A phenylalanine on a loop, with an aspartate beside it and more acidic residues nearby, marks this site on gamma-glutamylcyclotransferase from Arcticibacterium luteifluviistationis.

Target: MSLLFVYGTLMKKYKPNEWSAFLQKNATYVGEASVEGKLYRIDFYPGLVKAEGTVYGEVYKLHEPELVLPRLDDYEDFRPDNLDDSLYLRENVEVKMLHNQKKKTSLIYYFNKSVKYYSEITSGRFSPL

Starting minibinder, 76 residues: MSEDISEEEFRRRMRAAARRLEAPEFSDRIKLKIAKRLADFFNDYLPEADDETARRIRELRKNGTAKELINALKEA

The predicted pose of the binder on its target:
């Protein structure tokens, strides 16, 4: 079973786009969750980095992860054969479900470039604008 | 609640994002990936825009180089 935590424009709470539609077709919404980290605004998209802090998002159960993950990896530019040149890195992380506080292991995409010139979203909750 | 931003403010932010994308630490491959994401966001936010720049962004999203698309986004 593969869970995916999303914290940006893929969330169902925002206006549908090609990739949120792809996710909705290939996954089942599980619920809202939090994860440890800091969220940065990379212009119109968010980037999550490993740091002390709380970031909020949505968890999905992927129907066929072996078919879905390559497509998401391409979109997020996760390149397992060249990690340094990847825009995001996919990893496993512990998330905490908001409704019952249960911890689950979920896949997540971490931003893999410097955040030096970007602003932190201190609320830990992304809004596209 | 969240404040709406004007089309002109949105376009100004898009132009700024395009300029930051010219940073030398990004490879051409990453520049193109990000530029396509910006173009997709532009088209999602302003689907009815039909000025010359908006049309160029849509065309170059499909078939442009990173440099071409970034230059169009800088004029958003």
């Amino acid at each position: 079973m593969s869970l995916l935590f999303v914290y940006g424009t893929l969330m169902k709470k925002y206006k549908p786009n090609e990739w949120s539609a792809f996710l909705q077709k290939n996954a089942t919404y599980v619920g809202e969750a939090s994860v440890e980290g800091k969220l940065y605004r990379i212009d119109f998209y968010p980037g999550l980095v490993k740091a002390e802090g709380t970031v909020y998002g949505e968890v999905y159960k992927l129907h066929e992860p072996e078919l879905v993950l390559p497509r998401l990896d391409d979109y997020e530019d996760f390149r397992p054969d060249n990690l340094d040149d990847s825009l995001y890195l996919r990893e496993n992380v512990e998330v905490k479900m908001l409704h019952n506080q249960k911890k689950k292991t979920s896949l997540i995409y971490y931003f893999n470039k410097s955040v030096k010139y970007y602003s932190e979203i201190t609320s830990g909750r992304f809004s596209p604008l | 609640m969240s404040e709406d931003i004007s089309e002109e403010e949105f376009r100004r932010r898009m132009r700024a994002a395009a300029r930051r994308l010219e940073a030398p630490e990004f490879s051409d491959r990453i520049k193109l990936k990000i530029a396509k994401r910006l173009a997709d966001f532009f088209n999602d936010y302003l689907p009815e825009a039909d000025d010359e720049t908006a049309r160029r962004i849509r065309e170059l999203r499909k078939n442009g180089t990173a440099k071409e698309l970034i230059n169009a986004l800088k004029e958003a």

Binder helices 1 and 2 surround that phenylalanine, target F44, while binder R20, R29, K33 and R37 meet the acids. All structures and effects on binding here are computed, not measured.

## Mutant 1: A17D+L38F

My read on the prediction for A17D+L38F: probably a loss in affinity. On helix 1, A17 rests against target D43, so aspartate brings like charges together. On helix 2, F38 keeps target F44 and adds D43. Repulsion is a plausible cause, but the larger ring may contribute. The starting design stays.

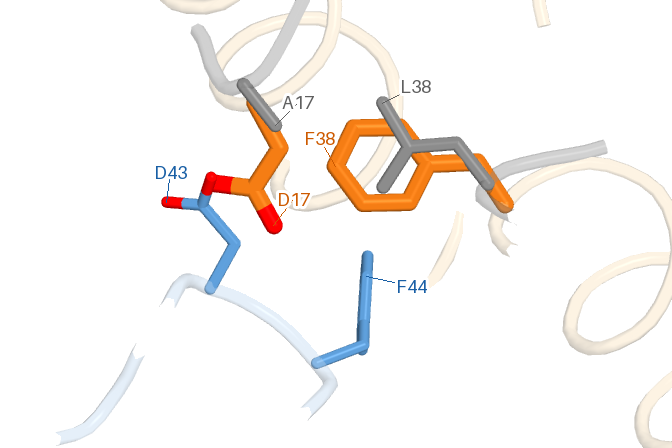
A17D+L38F beside target D43 and F44, with old side chains gray, new ones orange and target residues blue. Only one of the repeated predictions is pictured each time, with dashes for its possible hydrogen bonds; the text follows the consensus of the predictions, so the two can differ.

## Mutant 2: R13E+F41L

R13E+F41L, compared with the starting design, is predicted to enhance affinity. Both positions still touch target F44, although the smaller L41 on helix 2 gives up target L129. Binder F26 now reaches target K113. These contacts do not clearly explain the gain. Both mutations carry forward.

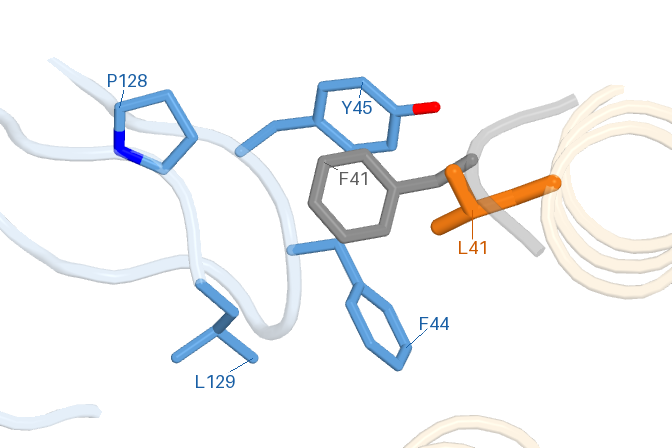
F41L with target F44, Y45, P128 and L129.

## Mutant 3: R20E+R37Q

For R20E+R37Q, predicted affinity falls sharply relative to the best design so far. R20 on helix 1 forms a salt bridge with target D43, whereas glutamate sets acid against acid. On helix 2, Q37 only grazes target Y45 and Y75, losing arginine's hydrogen bond to the Y75 backbone. Either change could be costly.

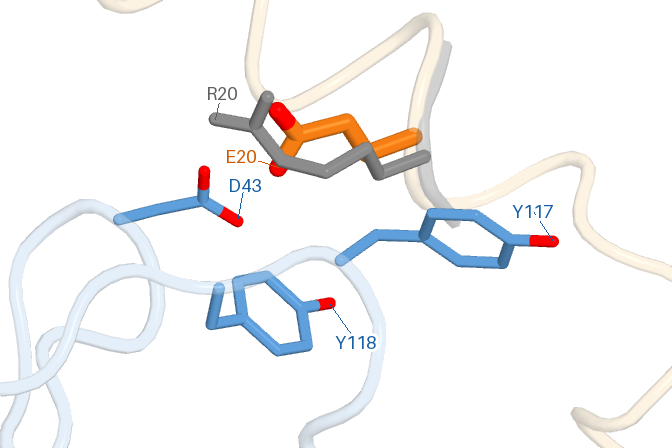
R20E with target D43, Y117 and Y118.

## Mutant 4: R29N+R37L

Carrying R29N+R37L, the design is expected to bind much more weakly. R29 on helix 2 bridges target D77 and D85; neutral asparagine loses both and hydrogen-bonds to target R79. Leucine's side chain cannot replace R37's bond to the target Y75 backbone. Lost polar contacts probably explain the drop.

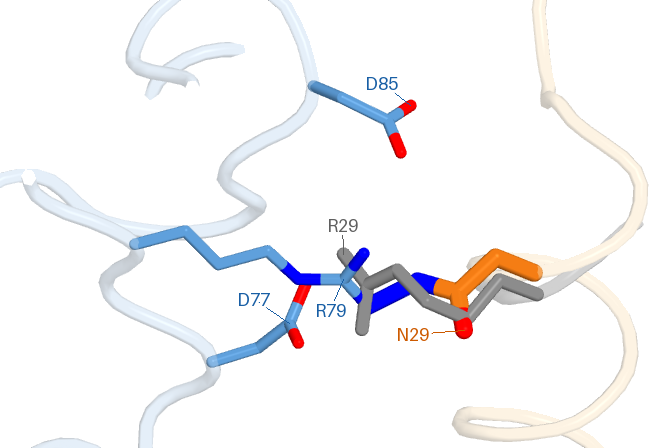
R29N with target D77, R79 and D85.

## Mutant 5: A17V+I30F

I read A17V+I30F as a large predicted loss. Beforehand, A17 touches target D43 and I30, on helix 2, touches target D85. The mutant cannot be placed reliably on the target, so crowding by the larger side chains is only a guess.

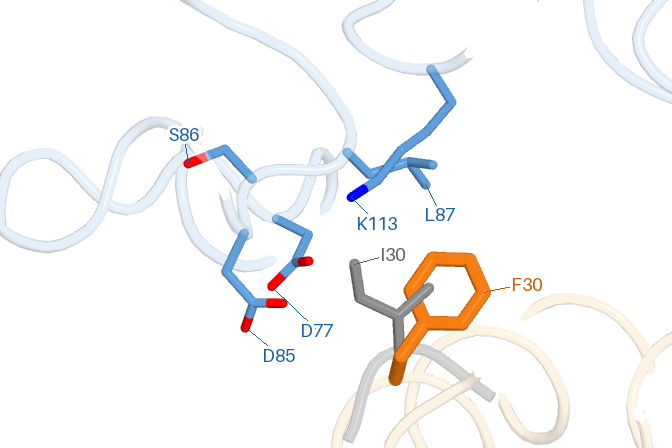
I30F with target D77, D85, S86, L87 and K113.

## Mutant 6: R20Y+I30G

R20Y+I30G is predicted to reduce affinity greatly. Tyrosine lacks the charge that pairs with target D43, while glycine removes the side chain lying against target D85 and may loosen helix 2. With no trustworthy model of this complex, both explanations remain tentative.

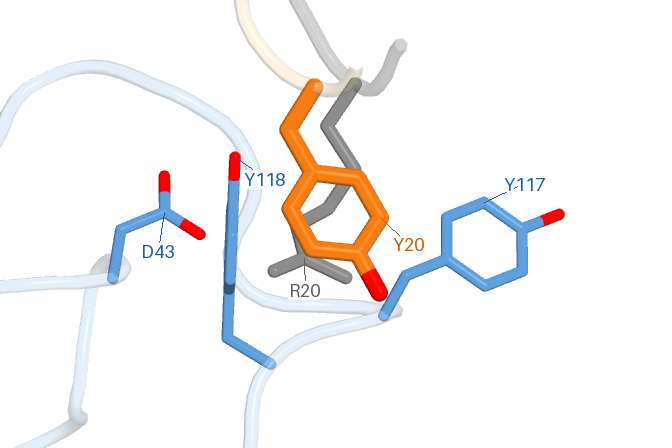
R20Y with target D43, Y117 and Y118.

## Mutant 7: F26Y

For F26Y, computed affinity stays about level. Either ring at this binder loop position leans on target K113, and the hydroxyl finds no new partner. F26 stays.

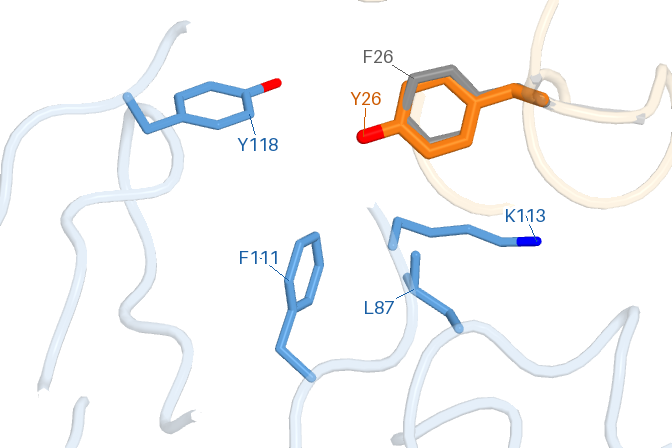
F26Y with target L87, F111, K113 and Y118.

## Mutant 8: M1L+R29D

With M1L+R29D, the design is modelled as a far weaker binder. Neither residue at position 1 holds a steady contact, which points toward R29D without isolating it. D29 pairs with target R79 but loses D77 and D85, and binder S27 and I30 also let go of D85. One new salt bridge apparently cannot replace that network.

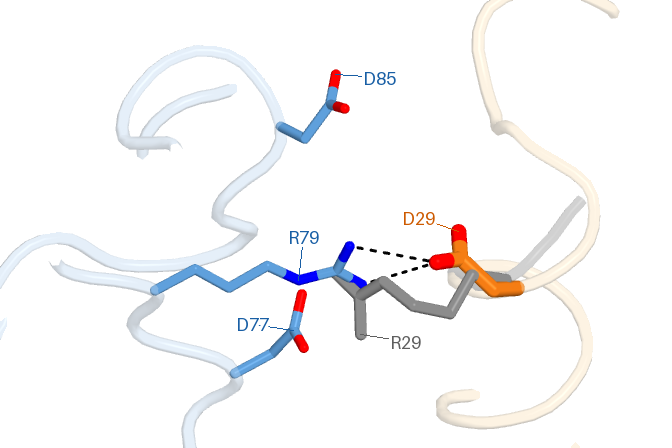
R29D with target D77, R79 and D85.

## Mutant 9: P24V+D44Y

My read on the prediction for P24V+D44Y: probably a gain in affinity. Neither original residue has a steady partner. Now V24 in the binder loop meets target Y117, as do its neighbors E25 and F26, while binder Y44 on helix 2 reaches target N17. Removing proline may let the loop settle against the tyrosine. The wider interface seems to outweigh binder K33's lost salt bridges to target D74 and D77. Both mutations carry forward.

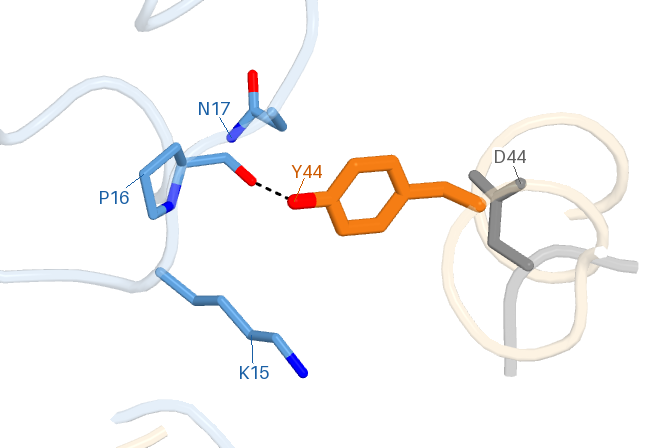
D44Y with target K15, P16 and N17.

## Mutant 10: L38K

L38K, compared with the new best design, is predicted to reduce affinity. This helix 2 position trades hydrophobic contact with target F44 for a salt bridge to target D43. Covering the ring appears to be worth more here than another charge pair, and L38 stays.

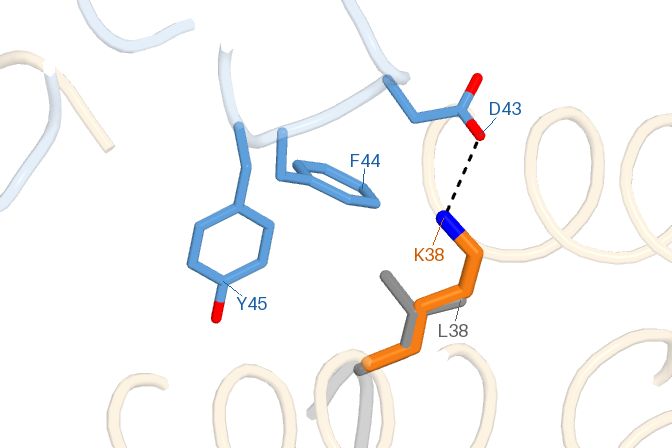
L38K with target D43, F44 and Y45.

## Mutant 11: I34V+Y44N

For I34V+Y44N, predicted affinity holds roughly steady. V34 on helix 2 still touches target L87, but N44 loses target N17. Binder E25 and F26 release target Y117, while binder K33 regains its salt bridges. These shifts may cancel, or the N17 contact may matter little. Neither mutation is kept.

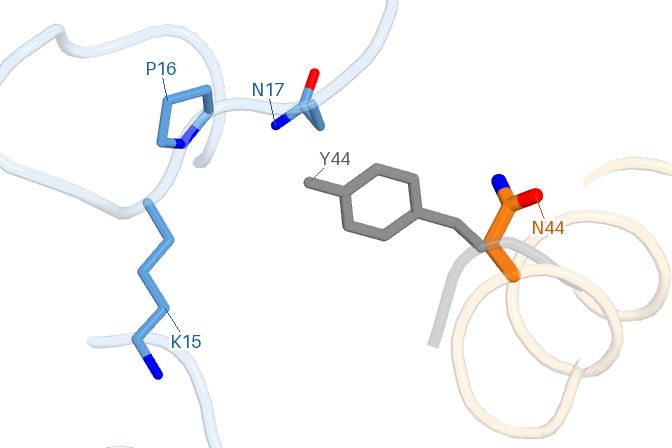
Y44N with target K15, P16 and N17.

## Mutant 12: M14F+A17Y

Carrying M14F+A17Y, the binder is expected to be much weaker. The new rings on helix 1 keep the old partners: target F44 for position 14, and target D43 and F44 for position 17. Binder E13, however, loses F44. The extra bulk may disturb the fit, though the contacts alone hardly explain so large a drop.

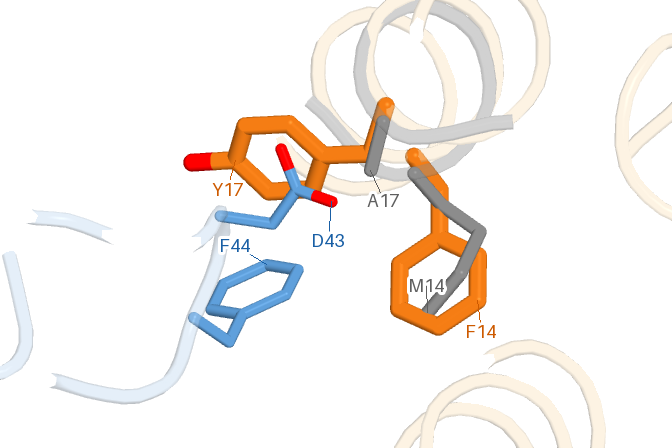
M14F+A17Y with target D43 and F44.

## Mutant 13: M1Y+F26Y

I read M1Y+F26Y as making no real difference to predicted affinity. Y26 keeps target K113 and Y117 and adds a hydrogen bond to the target S114 backbone. Binder M1 by now rests on target L129, which Y1 only brushes. Neither mutation is kept.

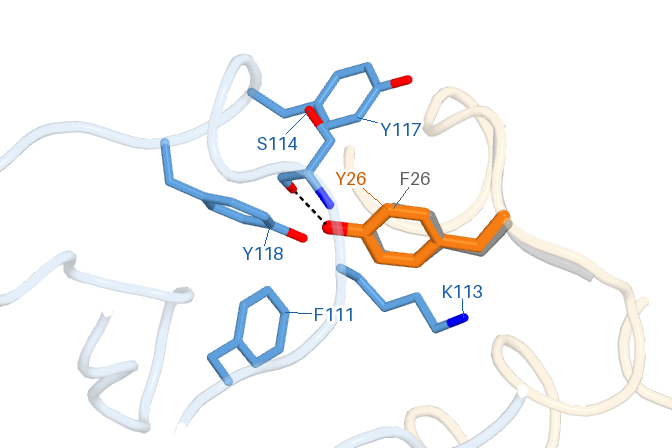
F26Y with target F111, K113, S114, Y117 and Y118.

## Mutant 14: I34M

I34M is predicted to enhance affinity over the best design so far. Methionine touches target L87 just as isoleucine does. Elsewhere, binder R20 gains packing against target Y117, and binder R37 shifts its hydrogen bond with target Y75 to that residue's backbone. A flexible, unbranched side chain may seat helix 2 better than isoleucine or valine. I34M carries forward.

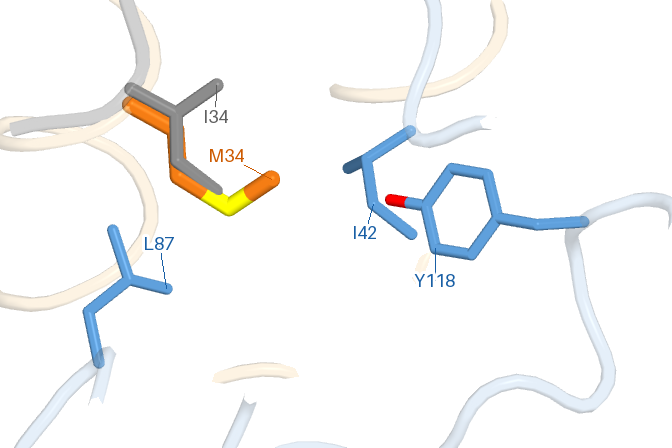
I34M with target I42, L87 and Y118.

## Mutant 15: F26Y+E52P

For F26Y+E52P, computed affinity is essentially unchanged. Y26 adds contact with target F111 and bonds to the S114 backbone, but binder R20 loses target Y117, perhaps offsetting this. Position 52 on helix 3 has no steady target contact either way. Neither mutation is kept.

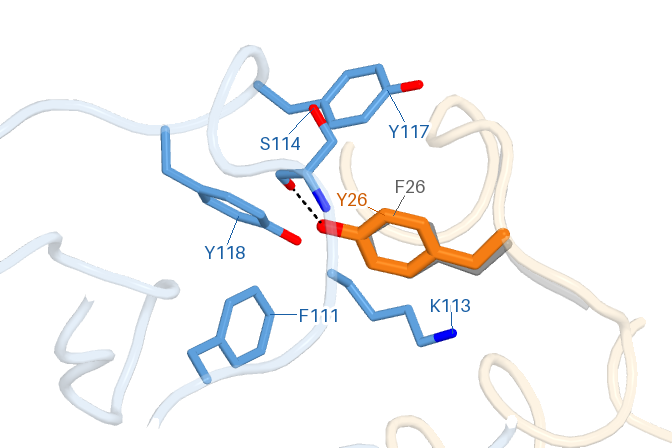
F26Y with target F111, K113, S114, Y117 and Y118.

## Mutant 16: R29K+R37F

With R29K+R37F, the design is predicted to bind far more weakly. K29 keeps the salt bridge to target D85 but loses D77 and the D85 backbone bond. F37 lies against target Y45 and L87, giving up arginine's hydrogen bonds and its salt bridge to target E76. Charge or bulk alone seems a poor substitute for arginine's several hydrogen-bond donors, though the two effects cannot be separated.

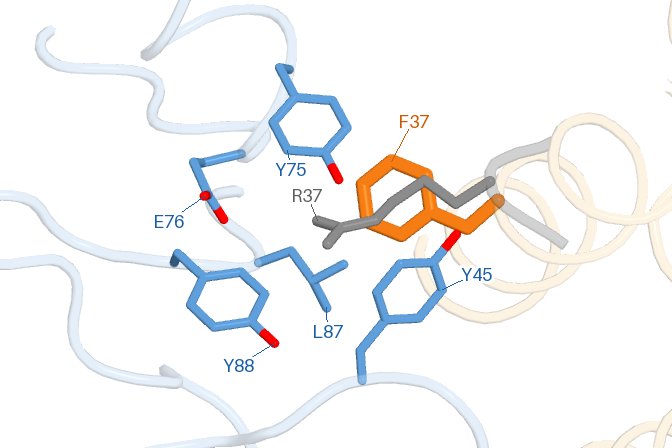
R37F with target Y45, Y75, E76, L87 and Y88.

## The resulting design

The best design overall is mutant 14, carrying R13E+P24V+I34M+F41L+D44Y. Its interface is confidently modelled, and it is predicted to bind far better than the start.

Final sequence: MSEDISEEEFRREMRAAARRLEAVEFSDRIKLKMAKRLADLFNYYLPEADDETARRIRELRKNGTAKELINALKEA

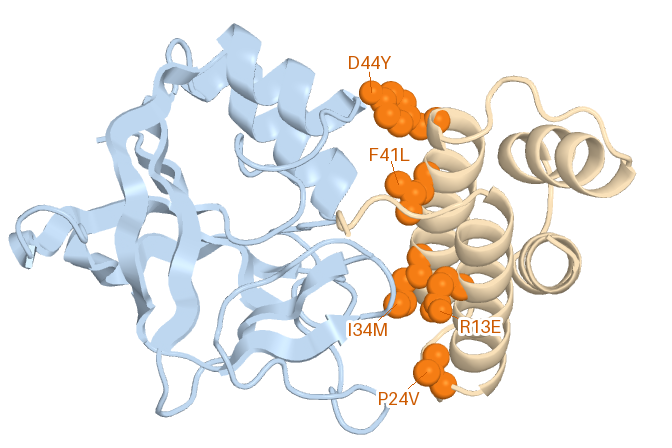
The whole final complex, with the target pale blue, the binder pale orange and side chains that differ from the start as orange spheres.

## What this target wants

The predictions favor moderately sized hydrophobic cover around target F44, supplied by binder M14, L38 and L41 alongside F10, with a small alanine at 17. They also favor three binder arginines: R20 for target D43, R29 for target D77 and D85, and R37 for target Y45, Y75 and E76. Every mutant replacing one of these fares much worse, although each carries two mutations.

Against target L87, the predictions prefer methionine at binder position 34, the only gain isolated to one mutation, with isoleucine retained at 30. Near target K113 and Y117, either phenylalanine or tyrosine serves at binder position 26. Binder V24 and Y44 are favored as a pair, though Y44 may be dispensable, and E13 and L41 likewise share their gain.

The changes to avoid, by these predictions, are acids facing the target's aspartates, lysine at binder position 38 and, less certainly, extra bulk at binder positions 14 and 17 or glycine or phenylalanine at 30.